User: Which surface of the target, a YlxQ family RNA-binding protein from Bacillales, does this nanobody cover?

Target: MKVGREKWISLLGLAARARELVSGEELVINDIRRKNVYLVLISADASAATAKKIQDKCQHYDIPYKVGADRFVLGSAIGKAERVVIGVKSKGFAGKISDLMDQ

Starting nanobody: QVQLQESGGGLVQAGGSLRLSCAASGSTSNIIAMGWYRQAPGKEREFVATILNDGFTIYADSVKGRFTISRDNAKNTVYLQMNSLKPEDTAVYYCAVFRLLSPESLGVYLYWGQGTQVTVSS

Backbone model:
């Protein structure tokens, strides 16, 4: 039995409304380089090339990342049609989202 | 629908304190968070603080350490204790309620209060 939407997805929506997110591969990579994000989310259906590129950047700059949901779920949560890569710019949101994903 | 009743704004000298409150009524099922945003003249509305239904709090960097968000679940009321106020904190403060359309909805509905003016004089 599936409960409704997962709590971390709802919290991602709140972070979007708080303007504490950046989305899209190029914009997220720029903020990784600036260390302006505290968590990167990658959709589970990201291409191998995209996932590797983002993961390598995160590892290089010591930014945690997590893989979850698909691009349509991530996109819809933040008011977009689809999104493969999202960066979280707030420590508070990043920490709570990460904790909820580990449950 | 959700109705929001805000109070507690006013004029205060820099270094002073104010306590805002906001009571939610009406269709309050599936509220997942309550919070505060603010809008200074000529600026976009910006996030201040939120408290989740499990009690977890999140603050904008600009207010962390000075502002404290709390709530009374029995009254569906959220509070913002604002200490060490600065002229830069001058804004209209809006209560916000985040609600799911249904347990399975991807959308989060955002309801706003009318706003309460906070003015911090130097």
């Amino acid at each position: 039995m599936k409960v409704g939407r997962e709590k971390w997805i709802s919290l991602l929506g709140l972070a979007a409304r708080a303007r504490e997110l950046v989305s899209g591969e190029e914009l997220v990579i720029n903020d990784i380089r600036r260390k302006n994000v505290y968590l990167v989310l990658i959709s589970a259906d990201a291409s191998a090339a995209t996932a590797k590129k983002i993961q390598d950047k995160c590892q290089h700059y010591d930014i945690p990342y997590k893989v979850g949901a698909d691009r349509f779920v991530l996109g819809s949560a933040i008011g977009k049609a689809e999104r493969v890569v999202i960066g979280v710019k707030s420590k508070g949101f990043a920490g709570k989202i990460s904790d909820l994903m580990d449950q | 629908q959700v109705q929001l009743q805000e109070s507690g704004g006013g004029l205060v000298q820099a270094g002073g304190s104010l306590r805002l409150s906001c009571a939610a009524s009406g269709s309050t099922s599936n509220i997942i968070a309550m919070g505060w945003y603010r809008q200074a003249p000529g600026k976009e509305r910006e996030f201040v603080a939120t408290i989740l239904n499990d009690g977890f709090t999140i603050y904008a960097d600009s207010v962390k350490g000075r502002f404290t968000i709390s709530r009374d679940n029995a009254k569906n009321t959220v509070y913002l204790q604002m200490n060490s106020l600065k002229p830069e904190d001058t804004a209209v403060y809006y209560c916000a309620v985040f609600r799911l359309l249904s347990p399975e909805s991807l959308g989060v509905y955002l309801y706003w209060g009318q706003g309460t003016q906070v003015t911090v004089s130097s």

Advisor: It covers a largely helical face, where the target's L11, L14, A18 and F93 offer nonpolar surface among the positively charged R5, R17, R19 and K96. Numbering runs sequentially along each chain, with no antibody scheme. All structures and binding outcomes here are computed, with no experiment behind them.

User: Each design alters the nanobody that is best so far. What is your estimate for I58->V in CDR2 with S105->T and L106->R in CDR3?

Advisor: They weaken binding greatly, by this estimate. Originally I58 rests against target G92 and F93, while S105 and L106 form backbone hydrogen bonds with target R5. The variant has no reliable pose, so the cause is unclear, though arginine near R5 could be repelled.

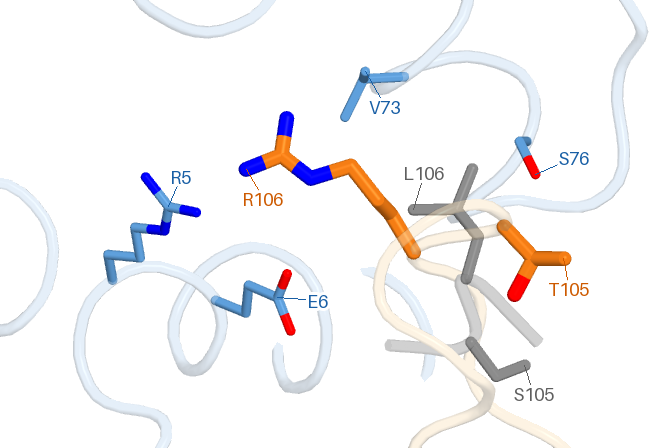
L106->R and S105->T near target R5, E6, V73 and S76, with old side chains gray, new ones orange and target residues blue. The close-ups each come from a single predicted structure, whose polar contacts are dashed; the text counts only contacts that most of the models share.

User: Tell me what L52->H and G107->K do to affinity.

Advisor: They lower predicted affinity sharply. L52 in CDR2 lies against target L11 and K96, and G107 in CDR3 grazes target R5. No dependable pose emerges, but polar histidine may suit the leucine contact poorly.

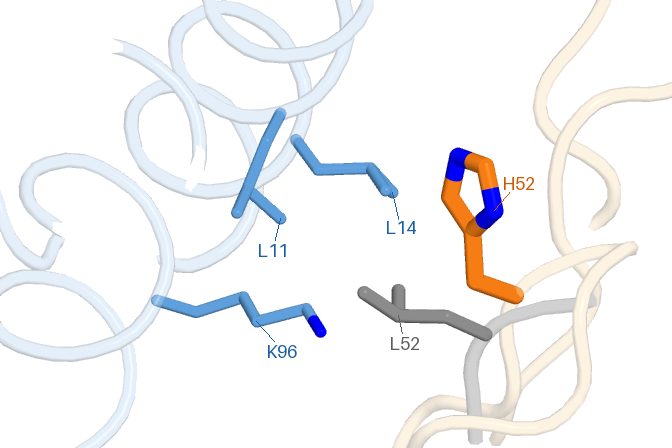
L52->H beside target L11, L14 and K96.

User: Do D54->G, S105->N and G107->P help or hurt?

Advisor: They hurt badly in the prediction. Glycine cannot keep D54's salt bridge to target K96, and proline restricts the backbone near target R5. With the binder's placement uncertain, no single substitution can be blamed.

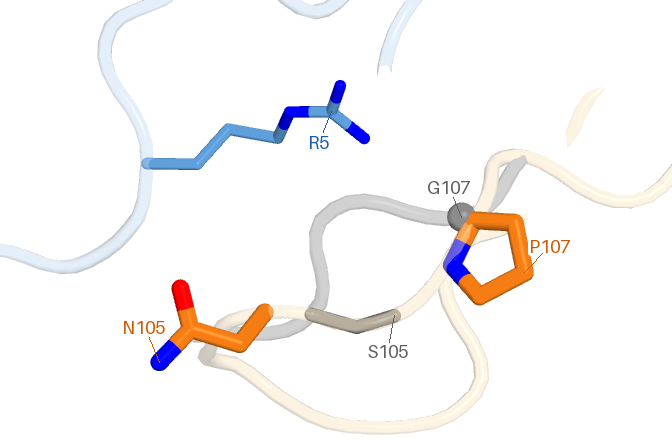
S105->N and G107->P near target R5, with the variant laid onto the earlier design's pose.

User: Do D54->R and F56->L reduce affinity?

Advisor: Yes, the predicted reduction is large. Both CDR2 residues originally meet target K96, D54 by charge and F56 by packing. Arginine could repel that lysine, though there is no trustworthy pose to confirm it.

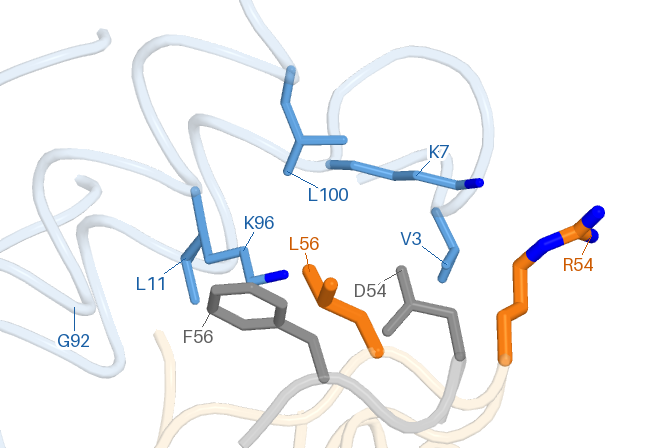
D54->R and F56->L near target K7, L11, G92 and K96.

User: After N53->D and L110->T, does the nanobody bind more or less avidly?

Advisor: More avidly, the prediction suggests. Position 53 in CDR2 has no stable target contact before or after, position 110 in CDR3 still only brushes target R17, and binder I32 loosens from target L14. These contacts don't explain the gain, although added negative charge may suit this basic surface. Both substitutions carry forward.

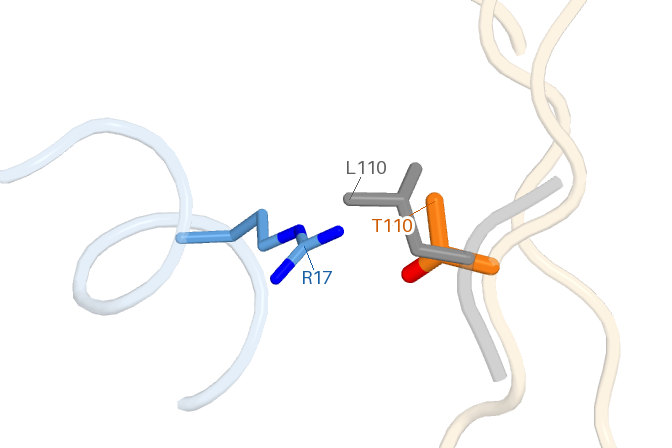
L110->T beside target R17.

User: Would you expect A33->Q, I58->M and S105->I to strengthen, weaken or preserve binding?

Advisor: I expect them to weaken it greatly. A33 in CDR1 skims target L14, I58 sits against target G92 and F93, and S105 has its backbone hydrogen bond to target R5. Longer side chains might crowd the interface, but the variant finds no convincing pose.

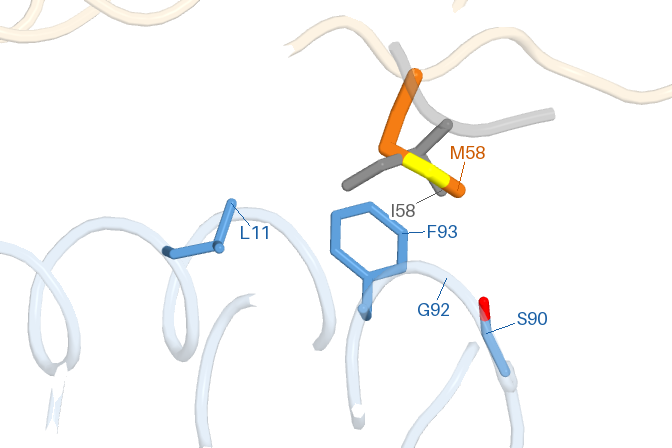
I58->M near target L11, G92 and F93.

User: What do I32->T, D54->T and E104->F do to affinity?

Advisor: They lower computed affinity steeply. Beforehand, I32 in CDR1 lightly touches target S10 and L14, D54 pairs with target K96, and E104 in CDR3 has no lasting contact. The pose becomes uncertain, and shedding negative charge is only a possible cause.

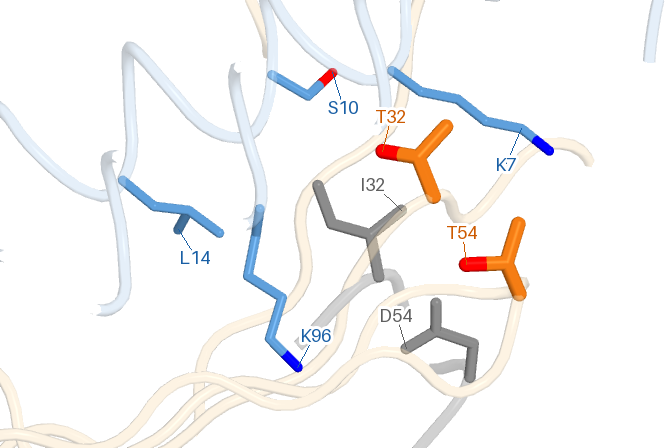
I32->T and D54->T near target K7, S10, L14 and K96.

User: Do L52->F and P103->G help or hurt?

Advisor: They hurt considerably, as modelled, leaving no reliable pose. A ring may fit poorly where L52 meets target L11 and K96. Glycine may also loosen CDR3 where P103 leans on target K2.

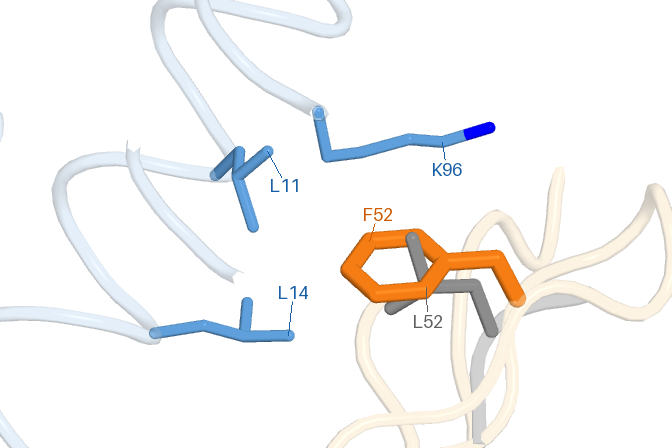
L52->F beside target L11, L14 and K96.

User: Do I32->F and L106->Y reduce affinity?

Advisor: No, they raise predicted affinity. Where I32 only grazes the target, F32 lies across its K7, S10, L11 and L14. Position 106 trades a backbone hydrogen bond with target R5 for one with S10, and the tyrosine settles against target E6, I9 and V73. Broad rings plausibly cover this helical surface better, though their contributions can't be separated here. Both join the best design so far.

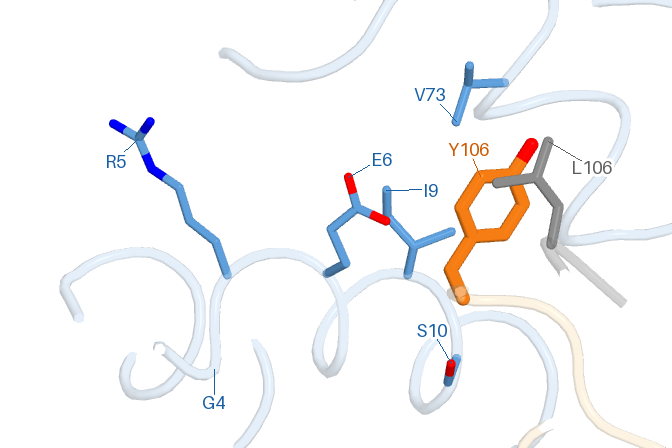
L106->Y near target R5, E6, I9, S10 and V73.

User: After F32->W, D54->Y and S102->Y, is binding more or less avid?

Advisor: Much less avid, the model suggests. W32 reaches the same target residues as F32, and position 102 in CDR3 still makes no steady contact. Y54 replaces the salt bridge to target K96 with a hydrogen bond and packs against K7 and K96. These contacts don't readily explain so large a drop.

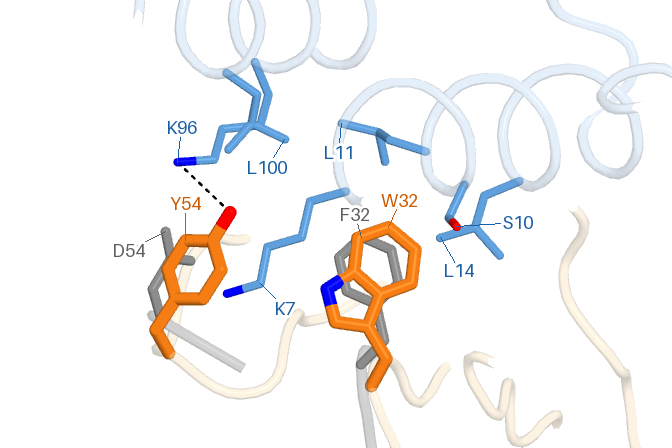
F32->W and D54->Y near target K7, S10, L11, L14 and K96.

User: What is your best estimate for F32->S, S102->Y and V108->E?

Advisor: Binding weakens greatly, by this estimate. Serine gives up F32's broad packing and only skims target S10. Y102 grazes target E6, and E108 in CDR3 keeps only valine's faint contact with target R17. The pose shifts, and binder Y106 meets target S76 but loses its hydrogen bond to S10. Removing the ring is a plausible cause.

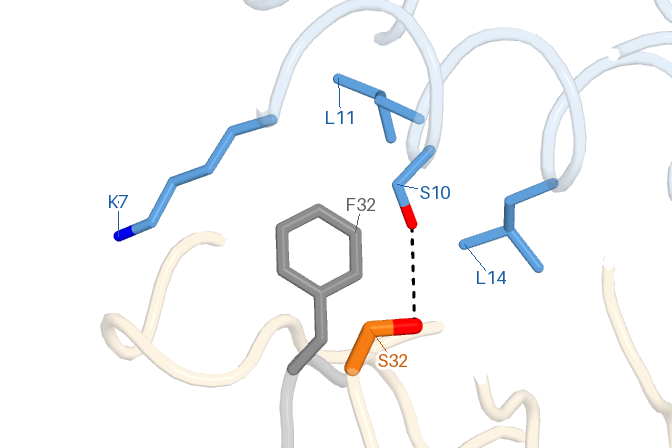
F32->S near target K7, S10, L11 and L14.

User: Tell me what F56->S, F98->D and V108->L do to affinity.

Advisor: They raise predicted affinity. In CDR3, position 98 exchanges packing on target L14 for a salt bridge with target R17, and L108 sits more firmly against target S10 than valine does. S56 adds a hydrogen bond to target K96. The framework engages further too: Y37 hydrogen-bonds to target R17, W112 packs against it, and R45 forms a backbone hydrogen bond with target R19. Aspartate may hold R17 where its neighbors can reach it. All three substitutions carry forward.

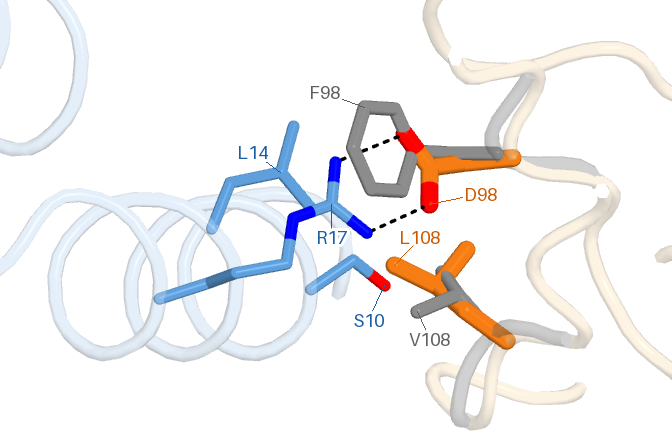
F98->D and V108->L near target S10, L14 and R17.

User: Do D98->Q, P103->L and Y106->F help or hurt?

Advisor: They hurt, according to the prediction. Neutral Q98 rests on target L14 instead of pairing with R17, and the hydrogen bonds from binder Y37 and R45 disappear, as does F32's packing on L14. F106 keeps target E6 and I9 but loses V73 and the bond to S10, while L103 loses proline's slight touch on target V3. The missing charge is one likely contributor.

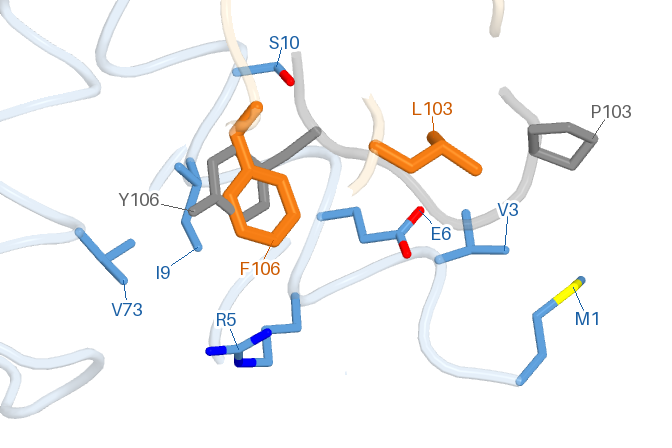
Y106->F and P103->L near target V3, E6, I9, S10 and V73.

User: Do D54->N and L100->M reduce affinity?

Advisor: No, predicted affinity stays about the same. N54 gives up the salt bridge to target K96, which also loses binder L52's packing and S56's hydrogen bond but gains contact with I58. In CDR3, M100 packs against target K7, where leucine only brushes S10. So the salt bridge looks dispensable here, perhaps because new packing compensates. Neither substitution is kept.

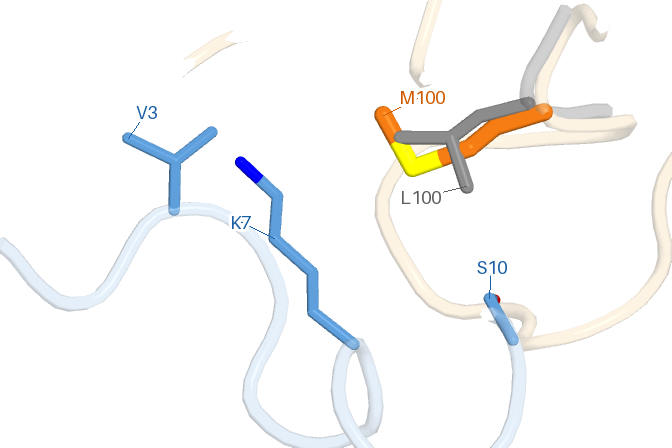
Binder L100->M near target V3, K7 and S10.

User: After D98->N and Y106->R, does it bind more or less avidly?

Advisor: Less avidly, the modelling suggests. N98 resembles aspartate in shape but lacks its charge, and only grazes target L14 and R17. Binder Y37 lets go of R17, and F32 of L14. R106 keeps tyrosine's contacts except target V73, so suspicion falls mainly on the lost salt bridge.

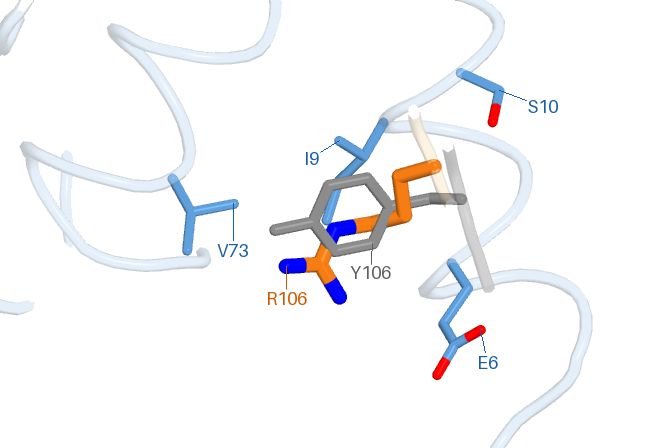
Y106->R near target E6, I9, S10 and V73.

User: Do you estimate that S56->F and T110->S strengthen, weaken or preserve binding?

Advisor: They roughly preserve it, by this estimate. F56 packs against target K96 without serine's hydrogen bond, and S110 keeps the hydrogen bond that T110 by now makes to target R17. This suggests serine at 56 contributes little to the earlier gain. The best design so far stays unchanged.

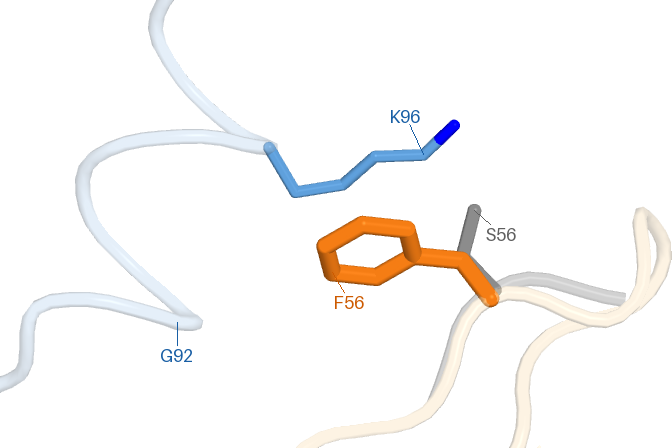
S56->F beside target G92 and K96.

User: What do Y106->G and L108->I do to affinity?

Advisor: They leave computed affinity essentially unchanged. Glycine loses the ring's packing on target E6, I9 and V73 but retains the backbone hydrogen bond to S10. Position 108 moves from target S10 to L14, which binder D98 now also contacts. Either the ring matters little or this repacking offsets its loss. Neither substitution carries forward.

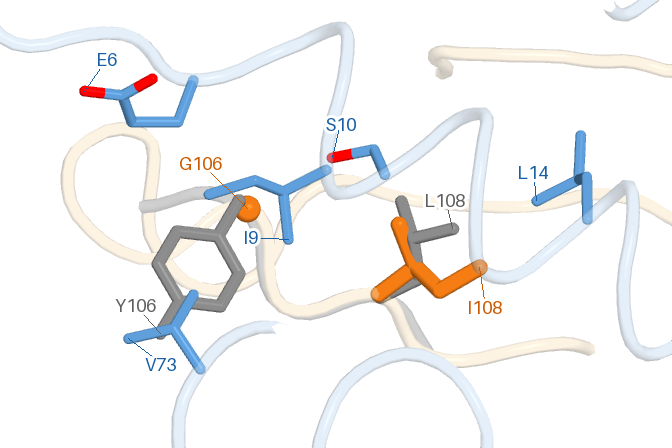
Y106->G and L108->I near target E6, I9, S10, L14 and V73.

User: Do F32->I and D98->F help or hurt?

Advisor: They hurt greatly in the prediction. Both restore starting residues. I32 packs only against target S10, and F98 lies against target L14 and R17 with no salt bridge. Binder Y37, R45 and S56 lose their hydrogen bonds, and new packing by A33 and L108 apparently cannot compensate.

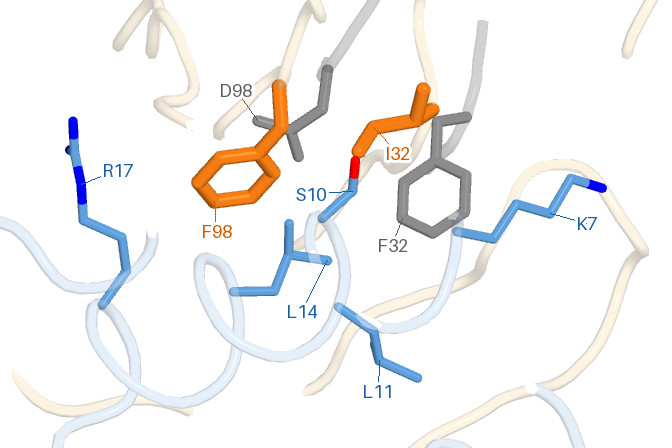
F32->I and D98->F near target K7, S10, L11, L14 and R17.

User: Do F32->M, D53->K and S56->P reduce affinity?

Advisor: Yes, predicted affinity falls sharply. M32 keeps target S10 and L11 but loses K7 and L14. D53 forms a salt bridge with target K7 in the best design so far, and lysine puts a like charge there instead. P56 still touches target K96 but loses the hydrogen bond. Repulsion and thinner packing probably both contribute.

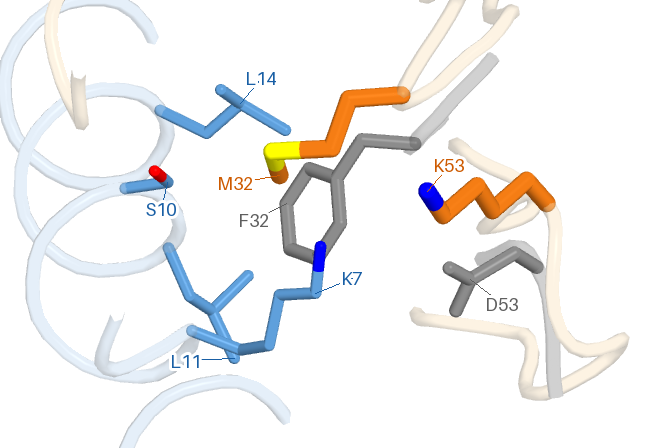
F32->M and D53->K near target K7, S10, L11 and L14.

User: Which design is best overall, and what does this target want from a binder?

Advisor: The best combines I32->F, N53->D, F56->S, F98->D, L106->Y, V108->L and L110->T. It has a confidently modelled interface and far better predicted binding than the start.

Its sequence: QVQLQESGGGLVQAGGSLRLSCAASGSTSNIFAMGWYRQAPGKEREFVATILDDGSTIYADSVKGRFTISRDNAKNTVYLQMNSLKPEDTAVYYCAVDRLLSPESYGLYTYWGQGTQVTVSS

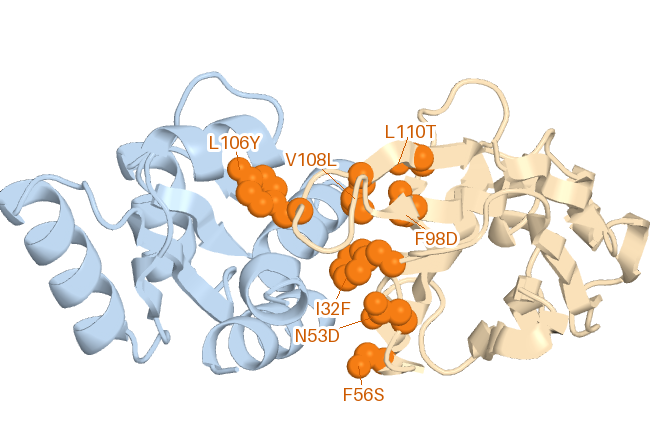
The whole final complex, with the target pale blue, the binder pale orange and side chains that differ from the start as orange spheres.

The predictions favor a nonpolar core surrounded by acidic partners for the target's positive charges. Since substitutions always come in groups, individual roles remain inferences.

The best support is for phenylalanine at binder position 32, spanning target K7, S10, L11 and L14, and aspartate at 98, pairing with target R17 alongside binder Y37, T110 and W112. Every design that replaces either fares worse. Binder F47, L52 and I58 cover the patch around target L11, A18 and F93, while E44, D53 and D54 pair with target R19, K7 and K96, respectively.

There is latitude elsewhere in the binder. In the combinations tried, 54 accepts asparagine, 56 serine or phenylalanine, 106 even glycine, 108 leucine or isoleucine, and 110 threonine or serine. The predictions argue against placing positive charge beside the target's lysines, neutralizing position 98, or exchanging the phenylalanine at 32 for something smaller or bulkier.